The target was holo-[acyl-carrier-protein] synthase from Eubacteriales, and the binder was a nanobody. Both chains are numbered sequentially from their first residue.

Target sequence: MLYTGIDLTEIDRIRRAARNPRFVTRVFSAEEQAYFAGQKDPFPSMAACFAAKEAFSKALGTGVRGFKLAEVSVVHDAFGAPRLRLSGAAAQRAEERGILELSLSLTHTDALAAAVVVAIGRPGLQEGV

Starting nanobody, the first baseline: QVQLQESGGGLVQTGGSLRLSCKASGRTSNIIAMAWSRQAPGKQREFVASIFLRSGRAYYSGSVKGRFTVSRDNAKETVYLQMNDLKPEDSAVYYCAAAEEYRSVTRPEGYEYWGRGTQVTVSS

Modelled complex:
């Protein structure tokens, strides 16, 4: 089973929301915050990471989110490619959906950030308890 | 940051059983899943079984399903592989693996940390 989610996030929206430091600490993981701190202009990356969290939520289902956004963390591998790291309730939600594999792609313009999440689930995981 | 140590390998006759253990140590709090893979001489490492540490939900390759059982004991930071009805084709070095990323839990490429391996030999 394939699951997909996509999100577009305005960079200026994130810039304005980030004026409140509680937004940053509530929405982003410690790893993401450290990543932003190393950048001259962090807002495109912040918007892309925010879009990734929204895209993940859409991929797993409609209308219900039982996890914190910081539990869906964007990290980077040795080649610089973005990946999702799930913790807490977000990881539990993915397990409950039978998700076996997640893929993330990010991009941005001067104004918008976009994220695509693709997930593969095992067809038999929804059969019985 | 994470170290994995397998134990329990050995020589066993066809139809026999073995139980492998893998103890995780170091920075283990971010681990979401652990797995067993195996590699026979001249072959690529192949997925055997995996388990999510929080839920205990397990997945198996088709070749071992119904014969092998993966389990975990989070208090001991240990994962087990109970191998029943062993066959000569199960002979391999068995590796424990751990993942912090939810990217793929049924392929060896989805795991960041690996143990040294333990030899399992099934005689005819």
């Amino acid at each position: 089973m394939l699951y997909t989610g996509i999100d577009l996030t305005e960079i200026d929206r994130i810039r304005r929301a980030a004026r409140n430091p509680r937004f940053v600490t509530r929405v982003f993981s410690a790893e993401e915050q450290a990543y932003f701190a190393g950048q001259k202009d962090p807002f495109p990356s912040m918007a892309a990471c925010f879009a990734a969290k929204e895209a993940f939520s859409k991929a797993l289902g409609t209308g219900v989110r039982g996890f914190k956004l910081a539990e869906v963390s964007v990290v980077h591998d040795a080649f610089g490619a973005p990946r999702l790291r799930l913790s807490g309730a977000a990881a539990q939600r993915a397990e409950e959906r039978g998700i076996l594999e997640l893929s993330l792609s990010l991009t941005h313009t001067d104004a918008l950030a976009a994220a695509v999440v693709v997930a593969i689930g095992r067809p038999g995981l929804q059969e019985g308890v | 940051q994470v170290q994995l140590q397998e134990s329990g390998g050995g020589l066993v006759q066809t139809g026999g059983s073995l139980r492998l253990s893998c103890k995780a140590s170091g920075r283990t709090s971010n681990i979401i899943a652990m797995a067993w893979s195996r590699q026979a001489p001249g072959k690529q490492r192949e997925f055997v079984a995996s388990i999510f540490l929080r839920s205990g939900r397990a997945y198996y390759s088709g070749s071992v399903k119904g014969r092998f059982t993966v389990s975990r004991d989070n208090a001991k930071e240990t994962v087990y592989l109970q191998m029943n009805d062993l066959k000569p084709e199960d002979s391999a070095v068995y590796y424990c693996a751990a993942a912090e990323e939810y990217r793929s839990v049924t392929r060896p490429e989805g795991y960041e940390y690996w143990g040294r391996g333990t030899q399992v030999t099934v005689s005819s």

The interfaces were predicted structures, and the changes in binding were estimated from them by a computational model, so nothing here was measured.

## Variant 1: Val105 to Trp

The first substitution, Val105 to Trp in CDR3, gave a lower predicted affinity. In the baseline, Val105 lay against Leu100, on a strand of the target, and the two residues were also joined by a backbone-to-backbone hydrogen bond. The model found no reliable placement for the variant, so its contacts could not be compared. Trp is far larger than Val, and may simply have been too bulky here. The baseline kept Val105.

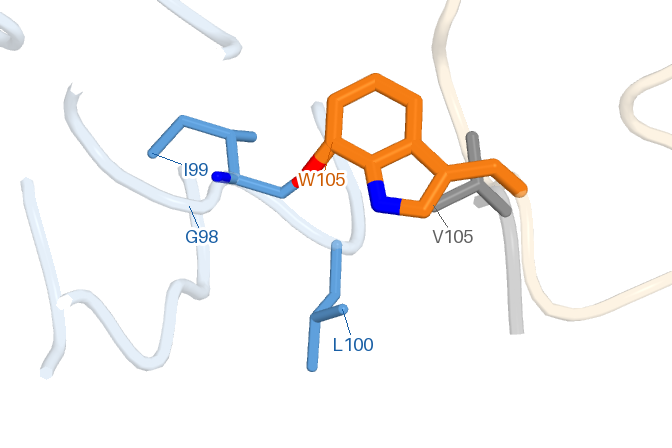
Val105 to Trp in the binder, with the old side chain in gray, the new one in orange and target residues Gly98, Ile99 and Leu100 in blue. These views use one predicted model apiece and draw its polar contacts as dashes; some don't hold up in repeat predictions, and the text doesn't count them.

## Variant 2: Val105 to Phe

Phe at the same CDR3 position was expected to help, and it was carried into the baseline. Phe105 kept both the backbone hydrogen bond and the apolar contact with the target's Leu100. The whole pose also shifted: binder Phe52 now reached Leu100, Arg57 touched the target's Gly124, and the backbone of Ala58 bonded to that of Leu125. A likely reason is that Phe offers more apolar surface than Val without the full bulk of Trp.

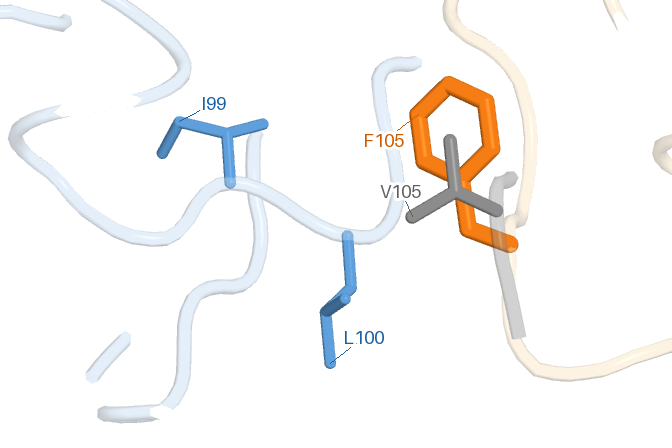
Val105 to Phe in the binder, beside target residues Ile99 and Leu100.

## Variant 3: Arg54 to Tyr with Gly56 to Met

This pair of CDR2 substitutions gave a much lower predicted affinity. Arg54 had rested against Gln92 on a target helix, while Gly56 had shared a backbone hydrogen bond with Glu127 in a loop. No dependable pose emerged for the variant, so the fate of these contacts is unknown. Both new side chains are bulky and much less polar than Arg, which may have suited this polar edge poorly, but the pair cannot be separated. Arg54 and Gly56 stayed.

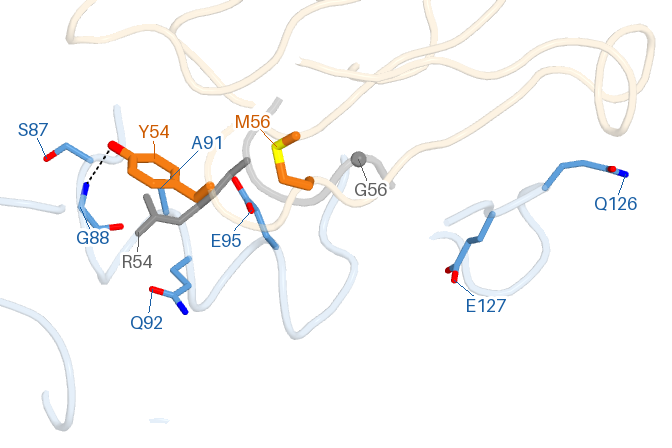
Arg54 to Tyr and Gly56 to Met in the binder, near target residues Gln92, Glu95 and Glu127.

## Variant 4: Tyr102 to Ser

With Tyr102 in CDR3 replaced by Ser, predicted affinity was far lower. The Tyr ring had sat among the target's Leu86, Ala94, Ile99 and Leu102, an apolar patch formed by strand, helix and loop. The variant had no trustworthy pose to compare. Ser is small and polar, so it probably could not fill that patch. The baseline kept Tyr102.

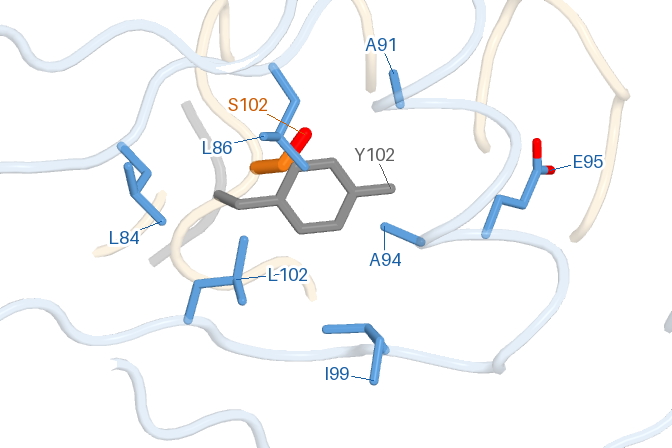
Tyr102 to Ser in the binder, facing target residues Leu86, Ala94, Ile99 and Leu102.

## Variant 5: Arg103 to Gln with Phe105 to Trp

These two CDR3 substitutions together were expected to hurt binding badly. Arg103 had lain along the target's Arg83, despite their like charges, and its backbone had bonded to that of Leu102. Phe105 had held its place on Leu100. The model could not place the variant with confidence. Trp105 had already looked unfavorable on the first baseline, so excess bulk may have contributed again, but the share due to Gln103 is unknown. Neither change was kept.

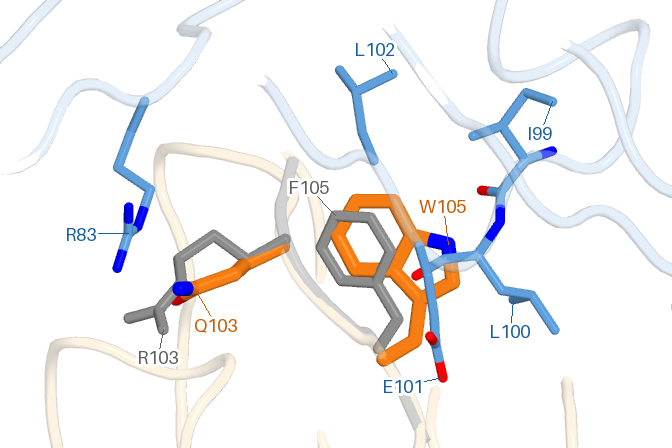
Arg103 to Gln and Phe105 to Trp in the binder, laid onto the earlier design's pose, near target residues Arg83, Leu100 and Leu102.

## Variant 6: Phe52 to Ile with Arg54 to Tyr

Changing these two CDR2 residues produced another large drop in predicted affinity. Phe52 had touched the target's Glu95 and Leu100, and Arg54 had rested on Gln92. Again there was no reliable pose. Ile lacks the aromatic ring of Phe, and Tyr lacks the charge of Arg; either loss might have mattered, and this test could not tell them apart. The baseline was unchanged.

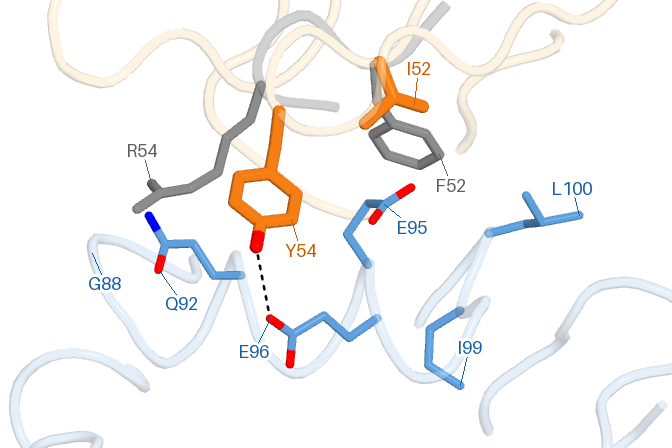
Phe52 to Ile and Arg54 to Tyr in the binder, near target residues Gln92, Glu95 and Leu100.

## Variant 7: Ala58 to Tyr with Phe105 to Val

Predicted affinity was lower for this pair, which put a large residue into CDR2 and returned position 105 to its original Val. Ala58 had contributed a backbone hydrogen bond to the target's Leu125, and Phe105 its contacts with Leu100. The variant's pose was too uncertain to show what became of them. Giving up the larger apolar surface of Phe105 is a plausible cause, given the second variant, but Tyr58 was never tested alone. Ala58 and Phe105 remained.

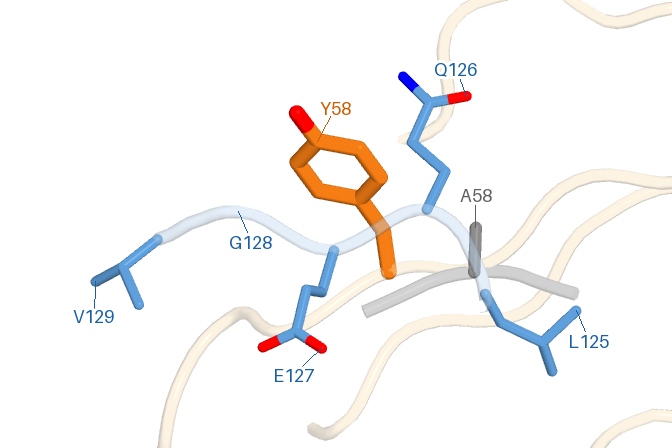
Ala58 to Tyr in the binder, near target residues Leu125, Gln126 and Glu127.

## Variant 8: Tyr102 to Val

Val at position 102 was expected to hurt severely, much as Ser had. The residue it replaced still lay among the target's Leu86, Ala94, Ile99 and Leu102, and the model again offered no firm pose for the variant. Val is apolar but small, which suggests that greasiness alone was not enough and that the patch called for a larger side chain. Tyr102 stayed in the baseline.

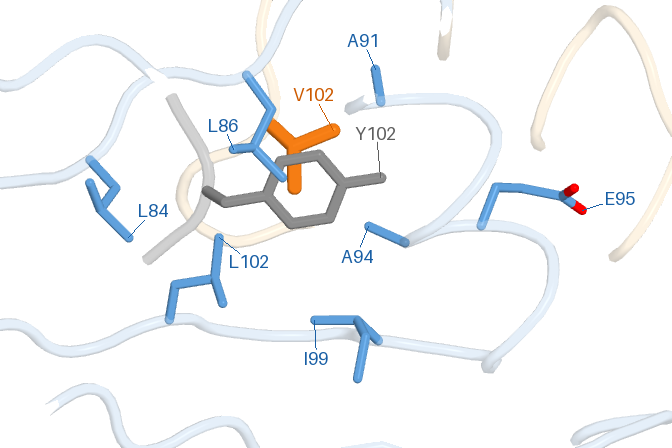
Tyr102 to Val in the binder, facing target residues Leu86, Ala94, Ile99 and Leu102.

## Variant 9: Tyr102 to Trp with Thr106 to Ile

This CDR3 pair gave a much higher predicted affinity, and both substitutions joined the baseline. Trp102 kept all of Tyr102's neighbors, added Ala91 and Glu95 on the target's helix, and gained a backbone hydrogen bond with Leu84. Residue 106 moved from Leu100 to Glu101 and Arg122. Some CDR2 contacts were lost, including the Ala58 backbone bond to Leu125. The larger aromatic surface of Trp probably filled the apolar patch better, though Ile106 may share the credit.

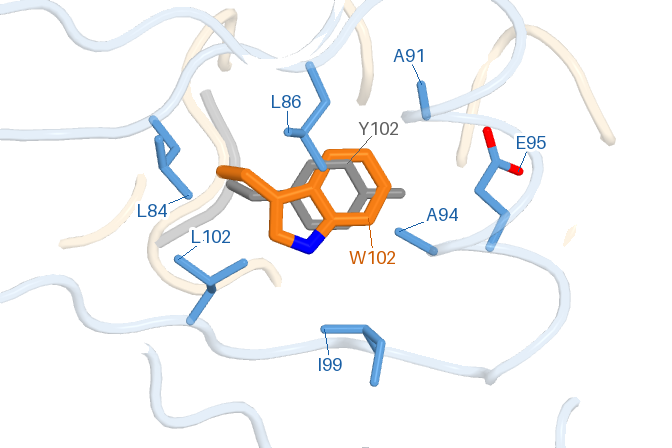
Tyr102 to Trp in the binder, facing target residues Leu86, Ala91, Ala94, Glu95 and Ile99.

## Variant 10: Asn30 to Ser

Substituting Asn30 in CDR1 left predicted affinity essentially unchanged. Neither Asn nor Ser made a lasting contact with the target, so there was little at this position for a new side chain to improve or spoil. Asn30 stayed.

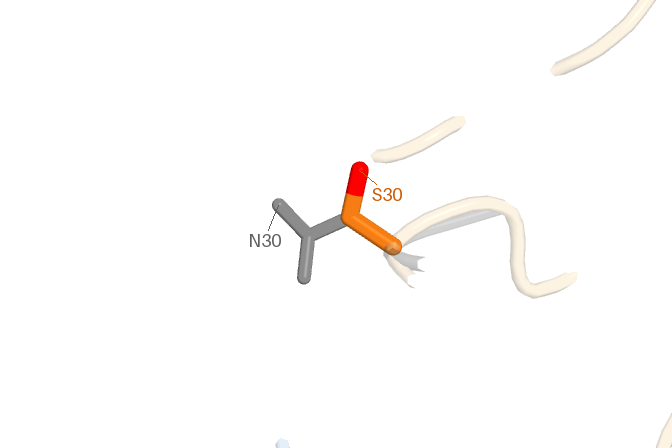
Asn30 to Ser in the binder, with no target residue close enough to be drawn.

## Variant 11: Arg103 to Trp

Replacing Arg103 in CDR3 with Trp made no real difference to predicted affinity. Trp103 still lay against the target's Arg83 and kept the backbone bond with Leu102. Elsewhere, binder Glu101 gained a salt bridge with the target's Arg85, while Ser55 lost its hydrogen bond to Glu95 and Trp102 its contact with Ala91. These gains and losses may have offset one another. The baseline kept Arg103.

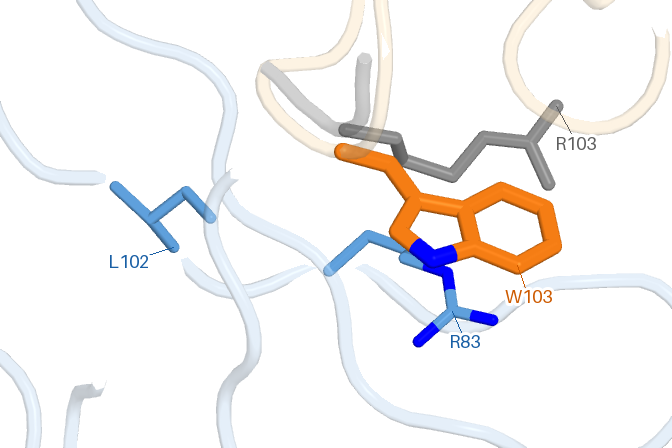
Arg103 to Trp in the binder, beside target residues Arg83 and Leu102.

## Variant 12: Glu101 to Leu

The CDR3 substitution Glu101 to Leu raised predicted affinity and entered the baseline. Glu101 of the binder had touched the target's Val75 and Arg83 on neighboring strands; Leu101 kept both and added Arg85. Trp102 lost its contacts with Ala91 and Leu102, evidently at no net cost. Leu, being apolar, probably suited Val75 and the carbon-rich stems of the arginines.

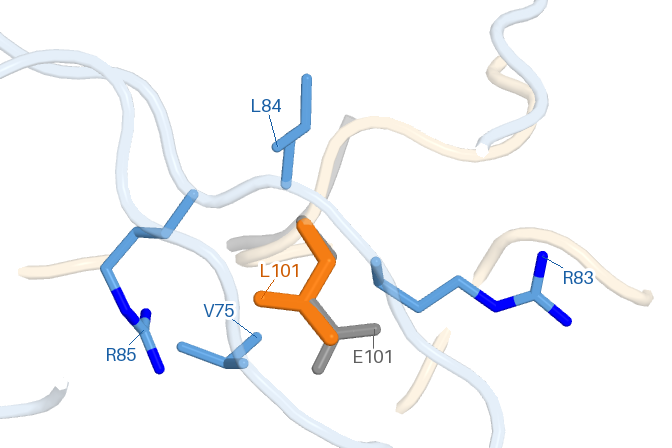
Glu101 to Leu in the binder, near target residues Val75, Arg83 and Arg85.

## Variant 13: Arg103 to Glu with Arg107 to Glu

Reversing the charge at both CDR3 positions was expected to hurt greatly. Glu103 actually gained a salt bridge with the target's Arg83 and kept its backbone bond to Leu102. Arg107, however, had formed a salt bridge with the target's Glu101, and Glu107 faced that residue with a like charge. Ser104 also lost its contacts with Glu101. Repulsion at position 107 is the likelier cause, though the two changes were not tested apart. Both arginines stayed.

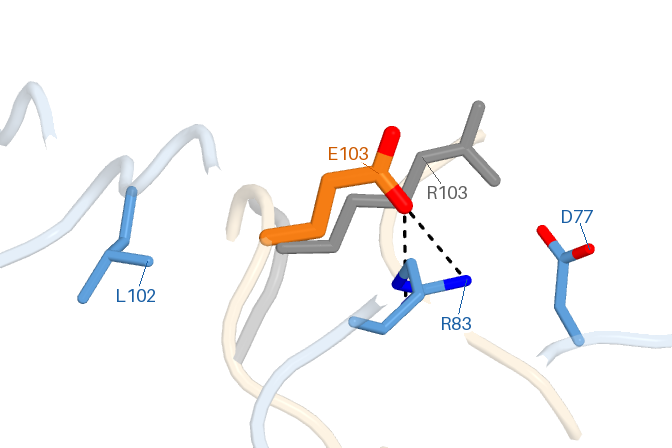
Arg103 to Glu in the binder, near target residues Asp77, Arg83 and Leu102.

## Variant 14: Arg54 to Asn with Gly56 to Met

This CDR2 pair left predicted affinity about where it was. Asn54 lost the contact that Arg54 had made with the target's Gln92, while position 56 had no steady contact before or after. The Gln92 contact therefore seemed to contribute little. The baseline retained Arg54 and Gly56.

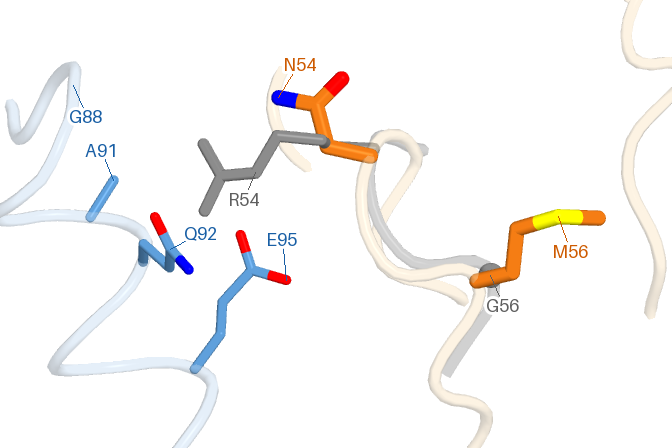
Arg54 to Asn and Gly56 to Met in the binder, near target residues Gly88, Gln92 and Glu95.

## Variant 15: Arg103 to Trp

Tried again, now beside Leu101, Arg103 to Trp was once more predicted to be neutral. Trp103 kept the contact with the target's Arg83 and the backbone bond with Leu102. Losing Arg's like charge near Arg83 brought no visible benefit, perhaps because the shared contacts mattered more. Arg103 remained.

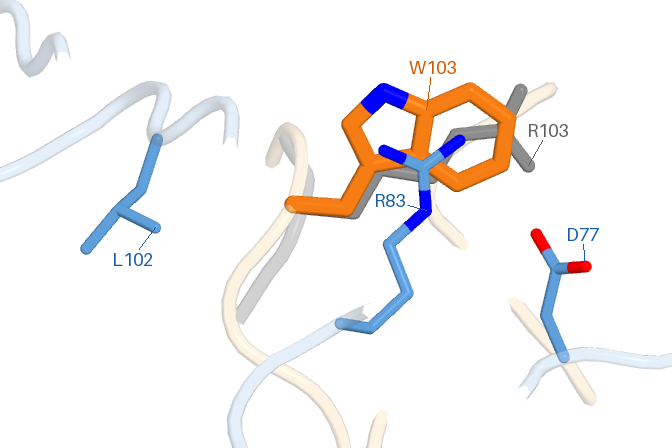
Arg103 to Trp in the binder, near target residues Asp77, Arg83 and Leu102.

## Variant 16: Phe52 to Leu

Little changed in predicted affinity when Phe52 in CDR2 became Leu. The smaller side chain still touched the target's Glu95 but no longer reached Leu100. That lost contact was apparently a minor one, as Phe105 still covered Leu100. Phe52 was kept.

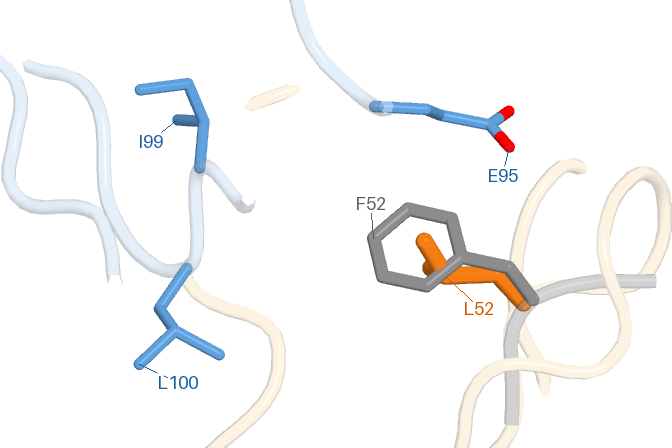
Phe52 to Leu in the binder, near target residues Glu95, Ile99 and Leu100.

## Variant 17: Ser55 to Asp

Asp in place of Ser55, also in CDR2, had no appreciable effect on predicted affinity. By this stage Ser55 made only a marginal contact with the target's Glu95, and Asp55 made an equally faint one with Gln126. With so little contact on either side, the added negative charge probably had little to act on. Ser55 stayed.

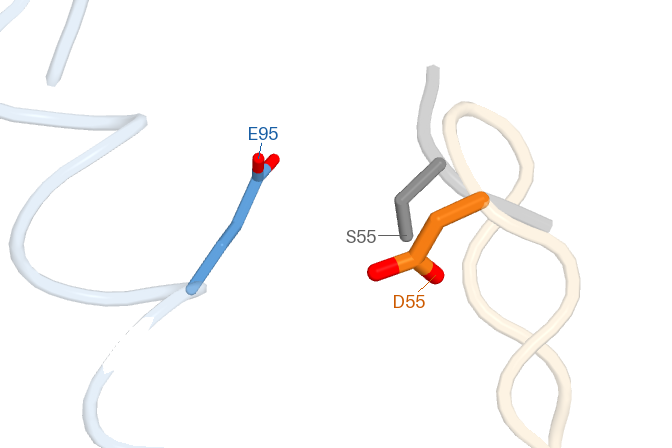
Ser55 to Asp in the binder, near target residue Glu95.

## Variant 18: Gly56 to His with Phe105 to Tyr

This pairing of a CDR2 and a CDR3 substitution sharply lowered predicted affinity. The listed contacts do not explain why: Tyr105 kept both the backbone bond and the side-chain contact with the target's Leu100, and position 56 still had no steady partner. The added polarity of Tyr in an apolar spot is one possibility, but His56 was not tested separately. The baseline kept Gly56 and Phe105.

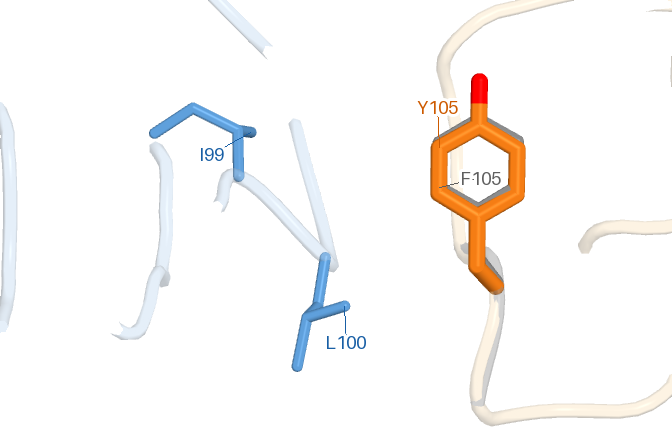
Phe105 to Tyr in the binder, beside target residues Ile99 and Leu100.

## The final design

The last baseline was the overall best, with a far higher predicted affinity than the starting nanobody. It carried Leu101, Trp102, Phe105 and Ile106, all in CDR3.

Final nanobody: QVQLQESGGGLVQTGGSLRLSCKASGRTSNIIAMAWSRQAPGKQREFVASIFLRSGRAYYSGSVKGRFTVSRDNAKETVYLQMNDLKPEDSAVYYCAAAELWRSFIRPEGYEYWGRGTQVTVSS

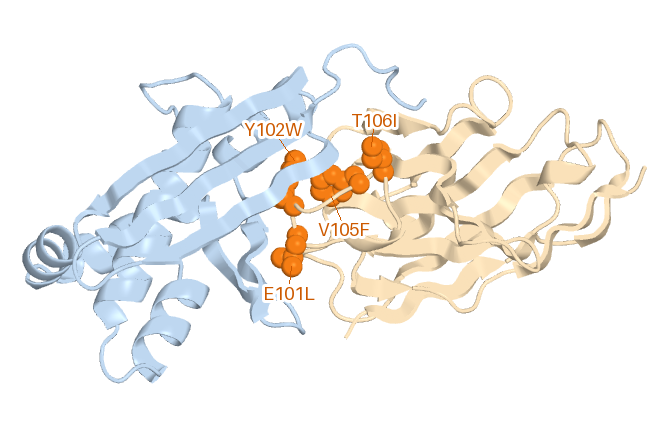
The whole final complex, with the target in pale blue, the binder in pale orange and the side chains that differ from the start as orange spheres.

## What this target wants from a binder

The predictions favor a CDR3 that lies along the target's strand at Leu100 to Leu102 and fills the apolar patch beside it. Position 102 carries much of this: it appears to need a large aromatic side chain, with Trp favored, though Trp was tested only alongside Ile106. Small residues there, polar or apolar, are best avoided.

Position 105 favors Phe against Leu100. Val was predicted to be weaker and Trp too large, while Tyr looked poor only in a pair. Position 101 favors apolar Leu near Val75, Arg83 and Arg85. Position 107 favors a positive charge facing the target's Glu101; placing a negative one there looks risky, though that was tested only in a pair. Position 103 accepted Arg or Trp equally, while Gln and Glu appeared only in pairs that fared badly.

In CDR2, Phe52 could become Leu at little predicted cost. Tyr54 is a doubtful choice, since both pairs containing it did badly, whereas Asn54 with Met56 was neutral. Asn30 and Ser55 offered little leverage. Overall, the predictions favor apolar bulk at the center of CDR3 and a matching positive charge at its edge.